Mutational analysis of a minibinder against an archaeal type IIA topoisomerase

The target was the A subunit of a type IIA topoisomerase from Euryarchaeota, possibly a single domain of it. The site comprised an exposed strand, a proline-rich loop and a neighbouring helical patch.

Target sequence: MGSYFRGDVLLAPLCIAPGRGQKTRPVVVLATRGRSDLVVSPVSGSPPFEGPVVPLSLTDFSEGGLALSGDSYLLTTRICTIRAADVVGKKGRLSEEAIRELLP

Starting 88-residue minibinder: DNESLEEAFSRIFEEMLKEMRKKGKDSLPIEREINGKEYYVNADPFEDEDGRKYFRFEFYRMIDGRIRRRVRAFFISKERFEEIIKEQ

Folding the sequences together gives this model.
């Protein structure tokens, strides 16, 4: 049972660094896999050290949003799979136009 | 022969780096058409909240001569950018 969809913006635990515990971070759902897993991309207020990123603006959200005081970045080089059961909450959703134009 | 949009952005980014080695900042901004859609590409220095310095290449979707949306960015650290520019 999936209650989350491509384009949803969630808070979920992700590993911050090797040897440290998980920390709740914003993510965008890219795909669902089966009934229990989500393919997600993390969102960061800092750009990646090097390489491509999808910049997110407040106008890219159709529901809710993140508390954006500056630029936010979808870190497409750090895509990973999480369990839907581990999601802390839903914070928003990207517009249909943003989903089509921005997401991999 | 079937280049994805992501591949096109990456290829244009690499082309822009090469042009900047030759012409410096006079090589920017540029406009490119990909699969019938217009994009504007520019680069500027950028410093994040932690004080790290980069050059930021940004691709903007253009509609009717106006910027509609940022669609991709490529970051390169200041140090690596300077190395690339000097590899002539």
């Amino acid at each position: 049972m999936g209650s989350y969809f491509r384009g949803d913006v969630l808070l979920a635990p992700l590993c911050i660094a090797p040897g440290r515990g998980q920390k709740t971070r914003p993510v965008v759902v890219l795909a669902t896999r089966g009934r229990s897993d989500l393919v997600v991309s993390p969102v960061s207020g800092s750009p990646p050290f090097e390489g491509p990123v999808v910049p997110l603006s407040l106008t890219d959200f159709s529901e809710g949003g993140l508390a954006l005081s500056g630029d936010s970045y979808l870190l497409t080089t750090r895509i990973c799979t999480i369990r839907a059961a581990d999601v802390v909450g839903k914070k928003g959703r990207l517009s249909e136009e943003a989903i089509r134009e921005l997401l991999p | 022969d079937n280049e994805s949009l992501e591949e096109a952005f990456s290829r244009i980014f690499e082309e822009m780096l090469k042009e900047m080695r030759k012409k410096g900042k006079d090589s920017l901004p540029i406009e490119r058409e990909i699969n019938g859609k217009e994009y504007y590409v520019n680069a500027d220095p950028f410093e994040d909240e932690d004080g790290r310095k980069y050059f930021r290449f940004e691709f903007y979707r253009m509609i009717d001569g106006r910027i509609r949306r940022r669609v991709r960015a490529f970051f390169i650290s200041k140090e690596r950018f300077e190395e690339i520019i000097k590899e002539q």

All structures and outcomes were computed, and none was tested by experiment.

Residues belong to the binder unless assigned to the target. Initially, binder strand 4 formed backbone hydrogen bonds through A73 and F75 to target V53 and G51. R52 and Y54 lay against target F49, while R68, R69 and R70 formed salt bridges. Each variant was made from, and compared with, the current lead, beginning with this design.

1. R70K, in strand 4, was predicted to be neutral and was not retained. Lysine still rested on target P55 but lost arginine's hydrogen bond to target S57 and salt bridge with target D71, suggesting that these polar contacts contributed little.

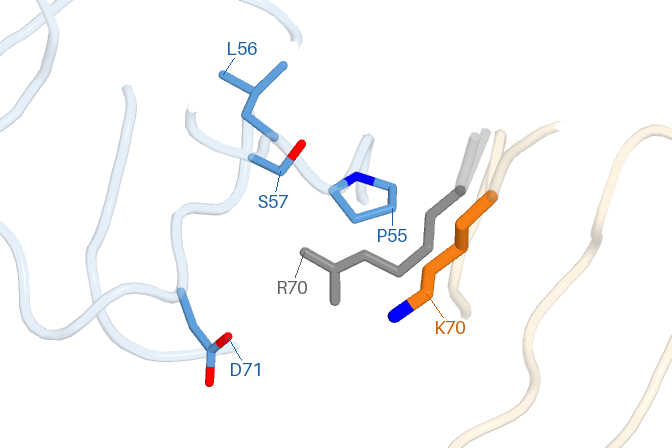
R70K is shown with the old side chain gray, the new one orange, and target P55, S57 and D71 blue. Throughout, dashed lines are the polar contacts of just the one model drawn; the text counts only contacts that most of the models share.

2. With Y54K in strand 3 and A73R and F75K in strand 4, the modelled interface deteriorated sharply. The variant could not be placed reliably, leaving its contacts unknown. Replacing two rings that had covered target P47 with charged groups was a plausible cause, although no mutation was isolated.

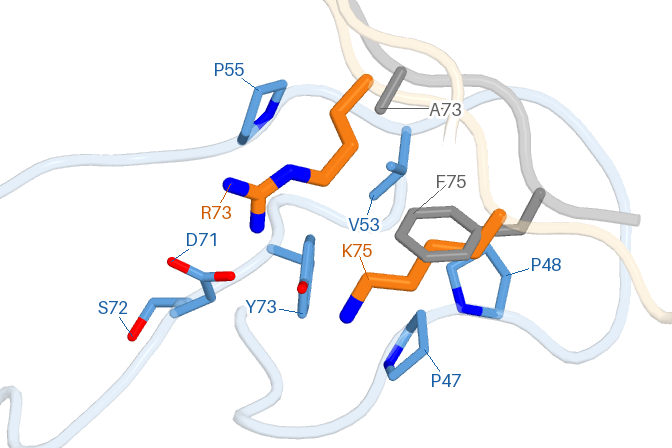
F75K and A73R are overlaid on the earlier pose near target P47, V53, P55 and Y73.

3. A73Q, in strand 4, was predicted to be beneficial and gave the new lead. Like alanine, glutamine bonded through its backbone to target V53 and lay against target P55, while R70 lost its hydrogen bond to target S57. These contacts did not explain the gain.

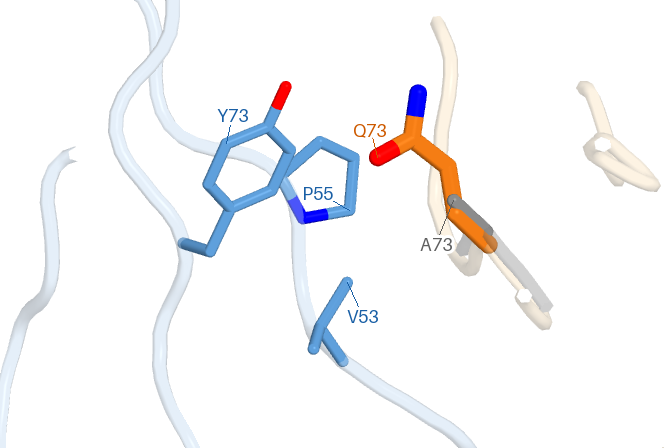
A73Q is shown beside target V53, P55 and Y73.

4. F46M in strand 2, with V71W and F75P in strand 4, greatly underperformed in silico. Methionine lost marginal target contacts, and tryptophan reached target E101 as well as L102. Proline kept a backbone bond to target G51 but gave up the packing against target P47, V53 and Y73. Losing the F75 ring probably contributed, though the effects were not separated.

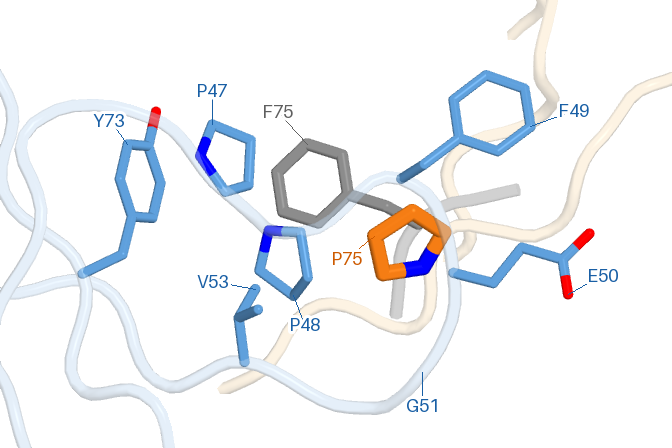
F75P is shown with target P47, G51, V53 and Y73.

5. The variant carrying Y54N, in strand 3, was predicted to bind more tightly and became the current lead. Tyrosine had touched target P47 and F49; asparagine stayed against target F49 and added a hydrogen bond to its backbone. F46 now met target P47, and E49 bonded to target S46. A small amide may suit this loop's exposed backbone better than a bulky ring.

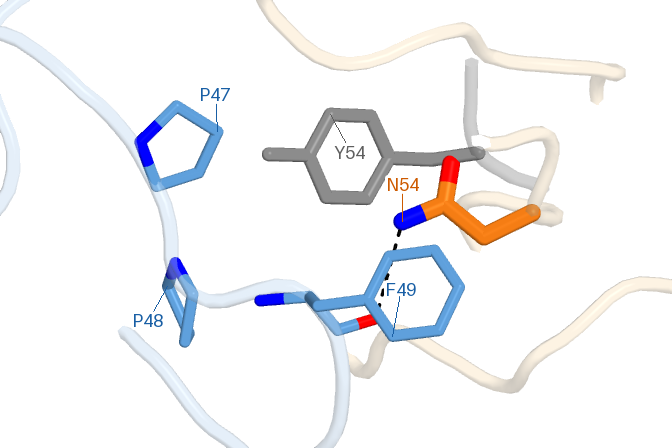
Y54N is shown beside target P47, P48 and F49.

6. Together, E6Y in helix 1, E49R in a loop and R70T in strand 4 were predicted to be neutral, leaving the lead unchanged. Whereas glutamate had grazed target P104, tyrosine engaged target V54, T76, L103 and P104. R49 preserved the bond to target S46, and T70 kept only the contact with target P55. R72 lost its hold on target V54 and L102, possibly offsetting the added packing.

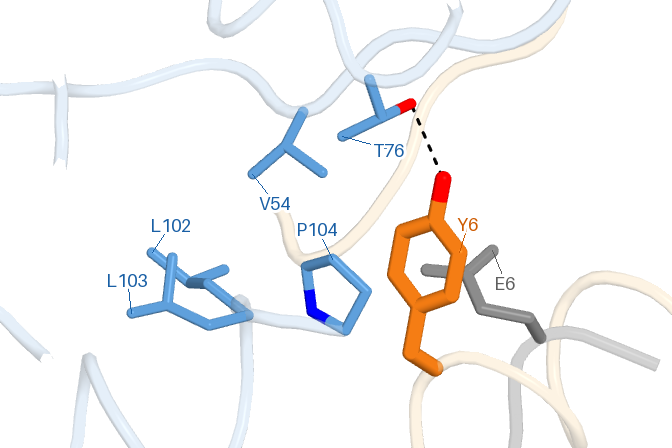
E6Y is shown among target V54, T76, L103 and P104.

7. E6D in helix 1, E31Y in strand 1 and R52S in strand 3 were together expected to hurt severely. Position 6 remained marginal and position 31 made no lasting target contact. Serine lost arginine's contact with target F49, N54 also released that residue, and E49 lost its bond to target S46. Disengagement from the target loop was the likeliest explanation.

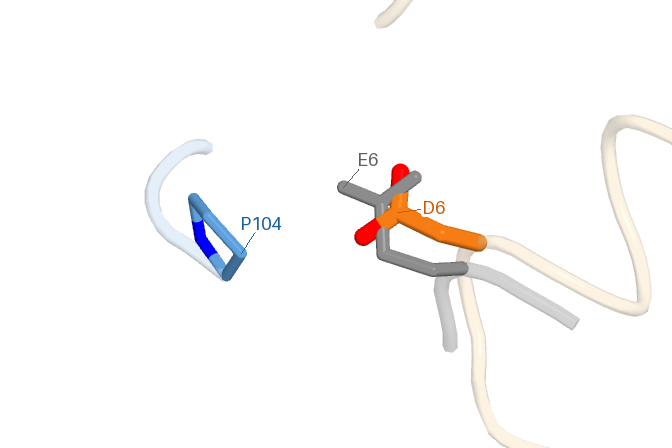
E6D is shown near target P104.

8. F9A, in helix 1, was predicted to be strongly deleterious. Neither side chain touched the target consistently, yet contacts elsewhere disappeared, including R61 with target E101 and Q73 packing against target V53. The phenylalanine may support the binder's own fold and thereby position its sheet.

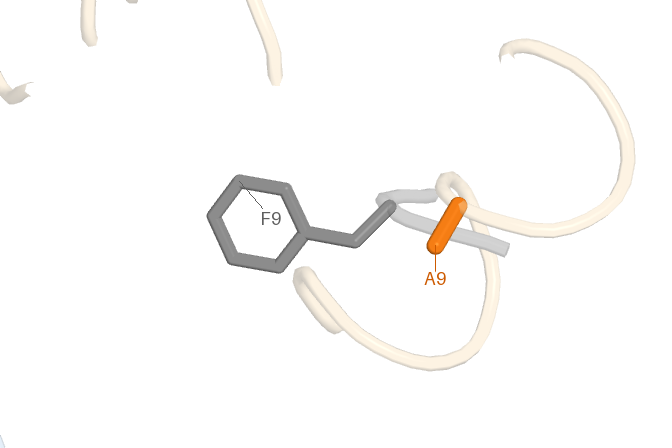
F9A is shown with the old binder overlaid on the new pose and no target residue close enough to draw.

9. I85V, in helix 2, made no appreciable difference in silico and was not kept. Neither residue engaged the target, consistent with a tolerated trimming outside the interface.

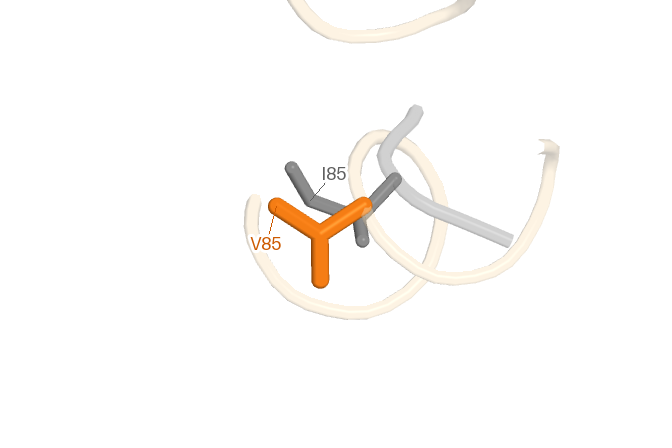
I85V is shown with no target residue nearby.

10. Combining K37P, R52N and F74E, in strands 2, 3 and 4 respectively, made the modelled interface deteriorate greatly. Proline removed a salt bridge with target E101, while N52 still touched target F49 and E74 met target G51 as well as P52. Proline may have distorted its strand, and a carboxylate may suit target P52 less than a ring does, but the individual costs were unresolved.

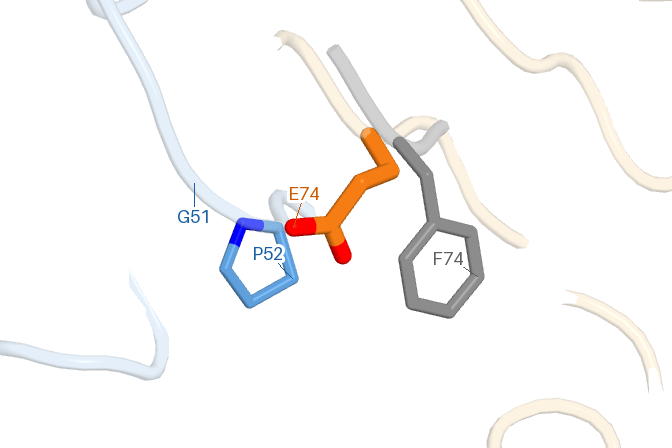
F74E is shown beside target G51 and P52.

11. S77Q, in strand 4, was expected to hurt. Serine had nestled against target F49 and E50, bonding to the latter through both backbone and side chain. Glutamine kept only the contact with target F49, suggesting that it was too long for this close arrangement.

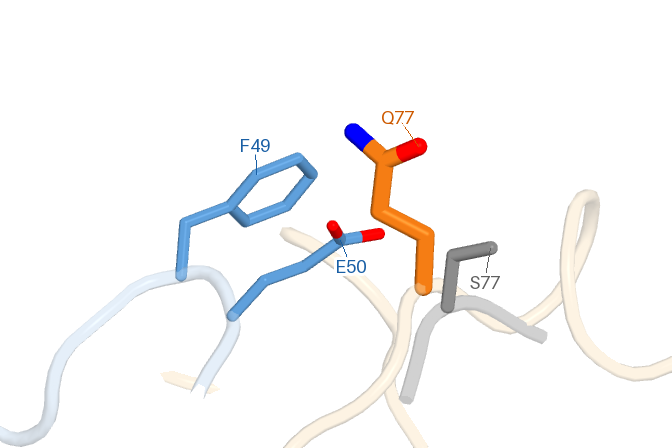
S77Q is shown with target F49 and E50.

12. With F75V in strand 4, the design was predicted to bind far more weakly. Valine retained the backbone bond to target G51 and touched target F49 and E50, but no longer reached target P47, P48 or V53. F46, E49 and R52 also lost contacts with the target loop. The large ring apparently helped seat that whole loop.

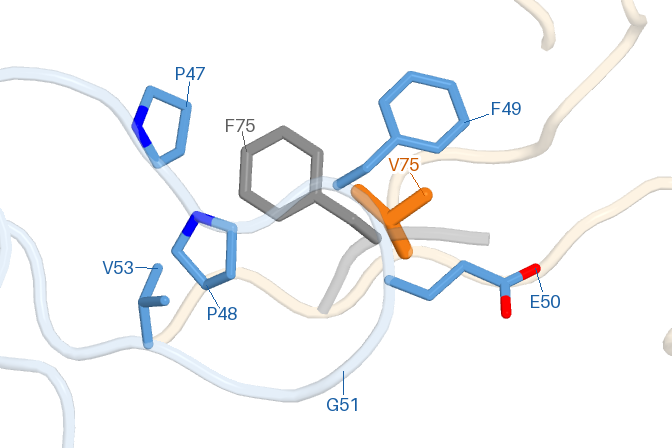
F75V is shown against target P47 through G51 and V53.

13. I12V in helix 1, with R68H and R70K in strand 4, outperformed the current lead in silico, and all three were carried forward. Position 12 stayed outside the interface. Histidine replaced a salt bridge to target E97 with a hydrogen bond, and lysine only brushed the target, abandoning target S57 and D71. E6 gained contact with target T76, while F75 lost target P48 and V53. The contacts offered no clear explanation, and no single mutation could be credited.

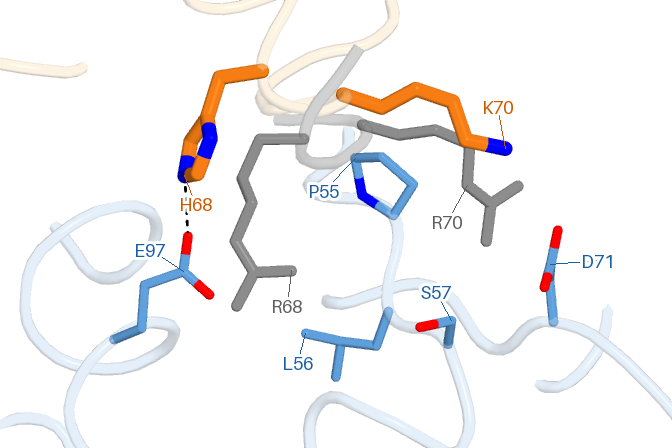
R70K and R68H are shown with target P55, S57, D71 and E97.

14. E6D in helix 1, R52N in strand 3 and F74Q in strand 4 were jointly predicted to be highly deleterious. Aspartate lost target T76 and scarcely reached target P104, while Q74 met target G51 in addition to P52. Both N52 and N54 lost contact with target F49, again suggesting a loosened grip on the loop.

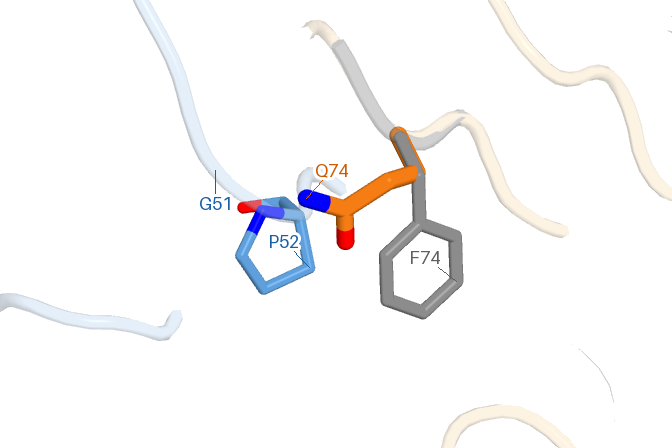
F74Q is shown beside target G51 and P52.

15. The reversion Q73A, in strand 4, underperformed in silico. The backbone bond to target V53 survived, but glutamine's packing against target V53 and P55 did not. Together with variant 3, this supported a preference for glutamine, perhaps because it covered more of the target strand.

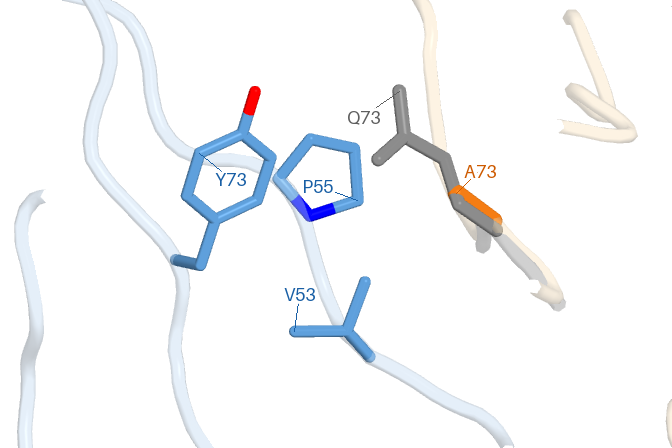
Q73A is shown with target V53, P55 and Y73.

16. R52N alone, in strand 3, was predicted to be deleterious. Asparagine still touched target F49, but N54 no longer packed against that ring and E49 lost its bond to target S46. Arginine's length may help hold the neighbouring contacts in place.

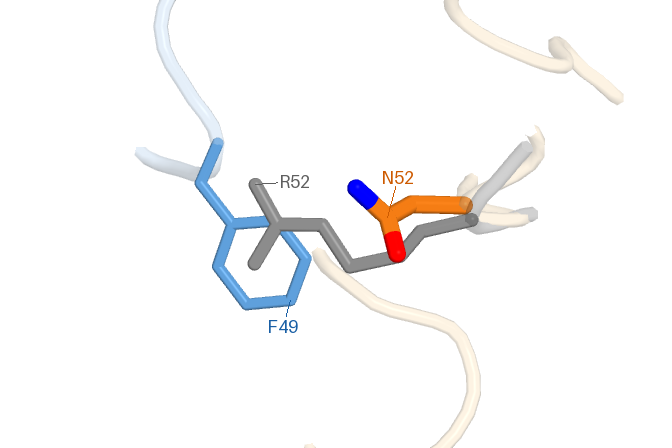
R52N is shown beside target F49.

17. R52M and R61A in strand 3, with I76Q in strand 4, were expected to hurt greatly. Previously, R52 had rested on target F49, R61 had paired with target E101, and I76 had skimmed target F49 and E50. No dependable binding geometry emerged, so the loss could not be traced to particular contacts.

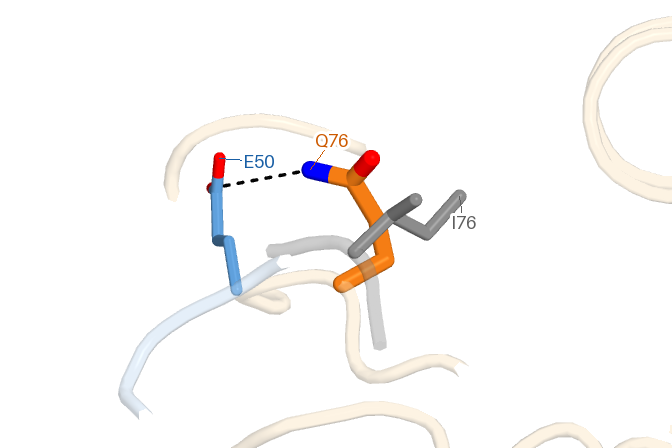
I76Q is shown near target E50.

The best design was variant 13, carrying I12V, Y54N, R68H, R70K and A73Q. It far outperformed the starting design in silico, and its interface was modelled with confidence.

Final sequence: DNESLEEAFSRVFEEMLKEMRKKGKDSLPIEREINGKEYYVNADPFEDEDGRKNFRFEFYRMIDGRIHRKVRQFFISKERFEEIIKEQ

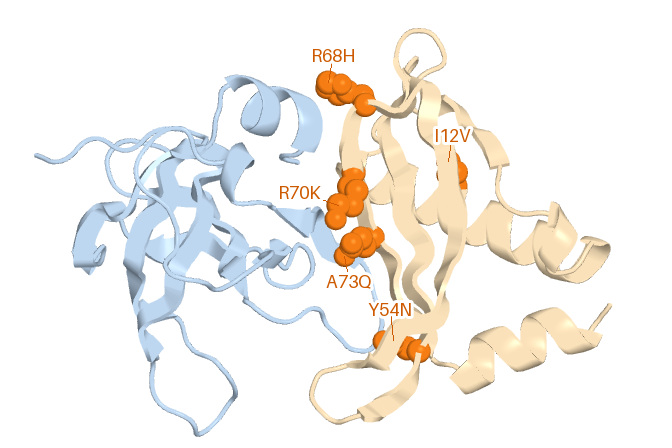
The final complex is shown with the target pale blue, the binder pale orange and the mutated side chains as orange spheres.

Overall, the predictions favored a binder strand paired with the backbone of target G51 and V53, carrying glutamine at position 73 over target V53 and P55 and a large aromatic at 75 against target P47. Around the target loop, they favored a long arginine at 52 against target F49, a small amide at 54 bonded to that residue's backbone, and a compact serine at 77 beside target E50. Phenylalanine at 74, against target P52, also appeared worth keeping, although it was replaced only in combinations.

On the target's acidic patch, the best design kept salt bridges from R61 to target E101 and from R69 to target D60, neither tested alone, whereas those from positions 68 and 70 appeared dispensable. The predictions argued against shortening the side chains at 52, 73 or 75, lengthening the one at 77, or removing the F9 ring, which mattered without making steady contact with the target.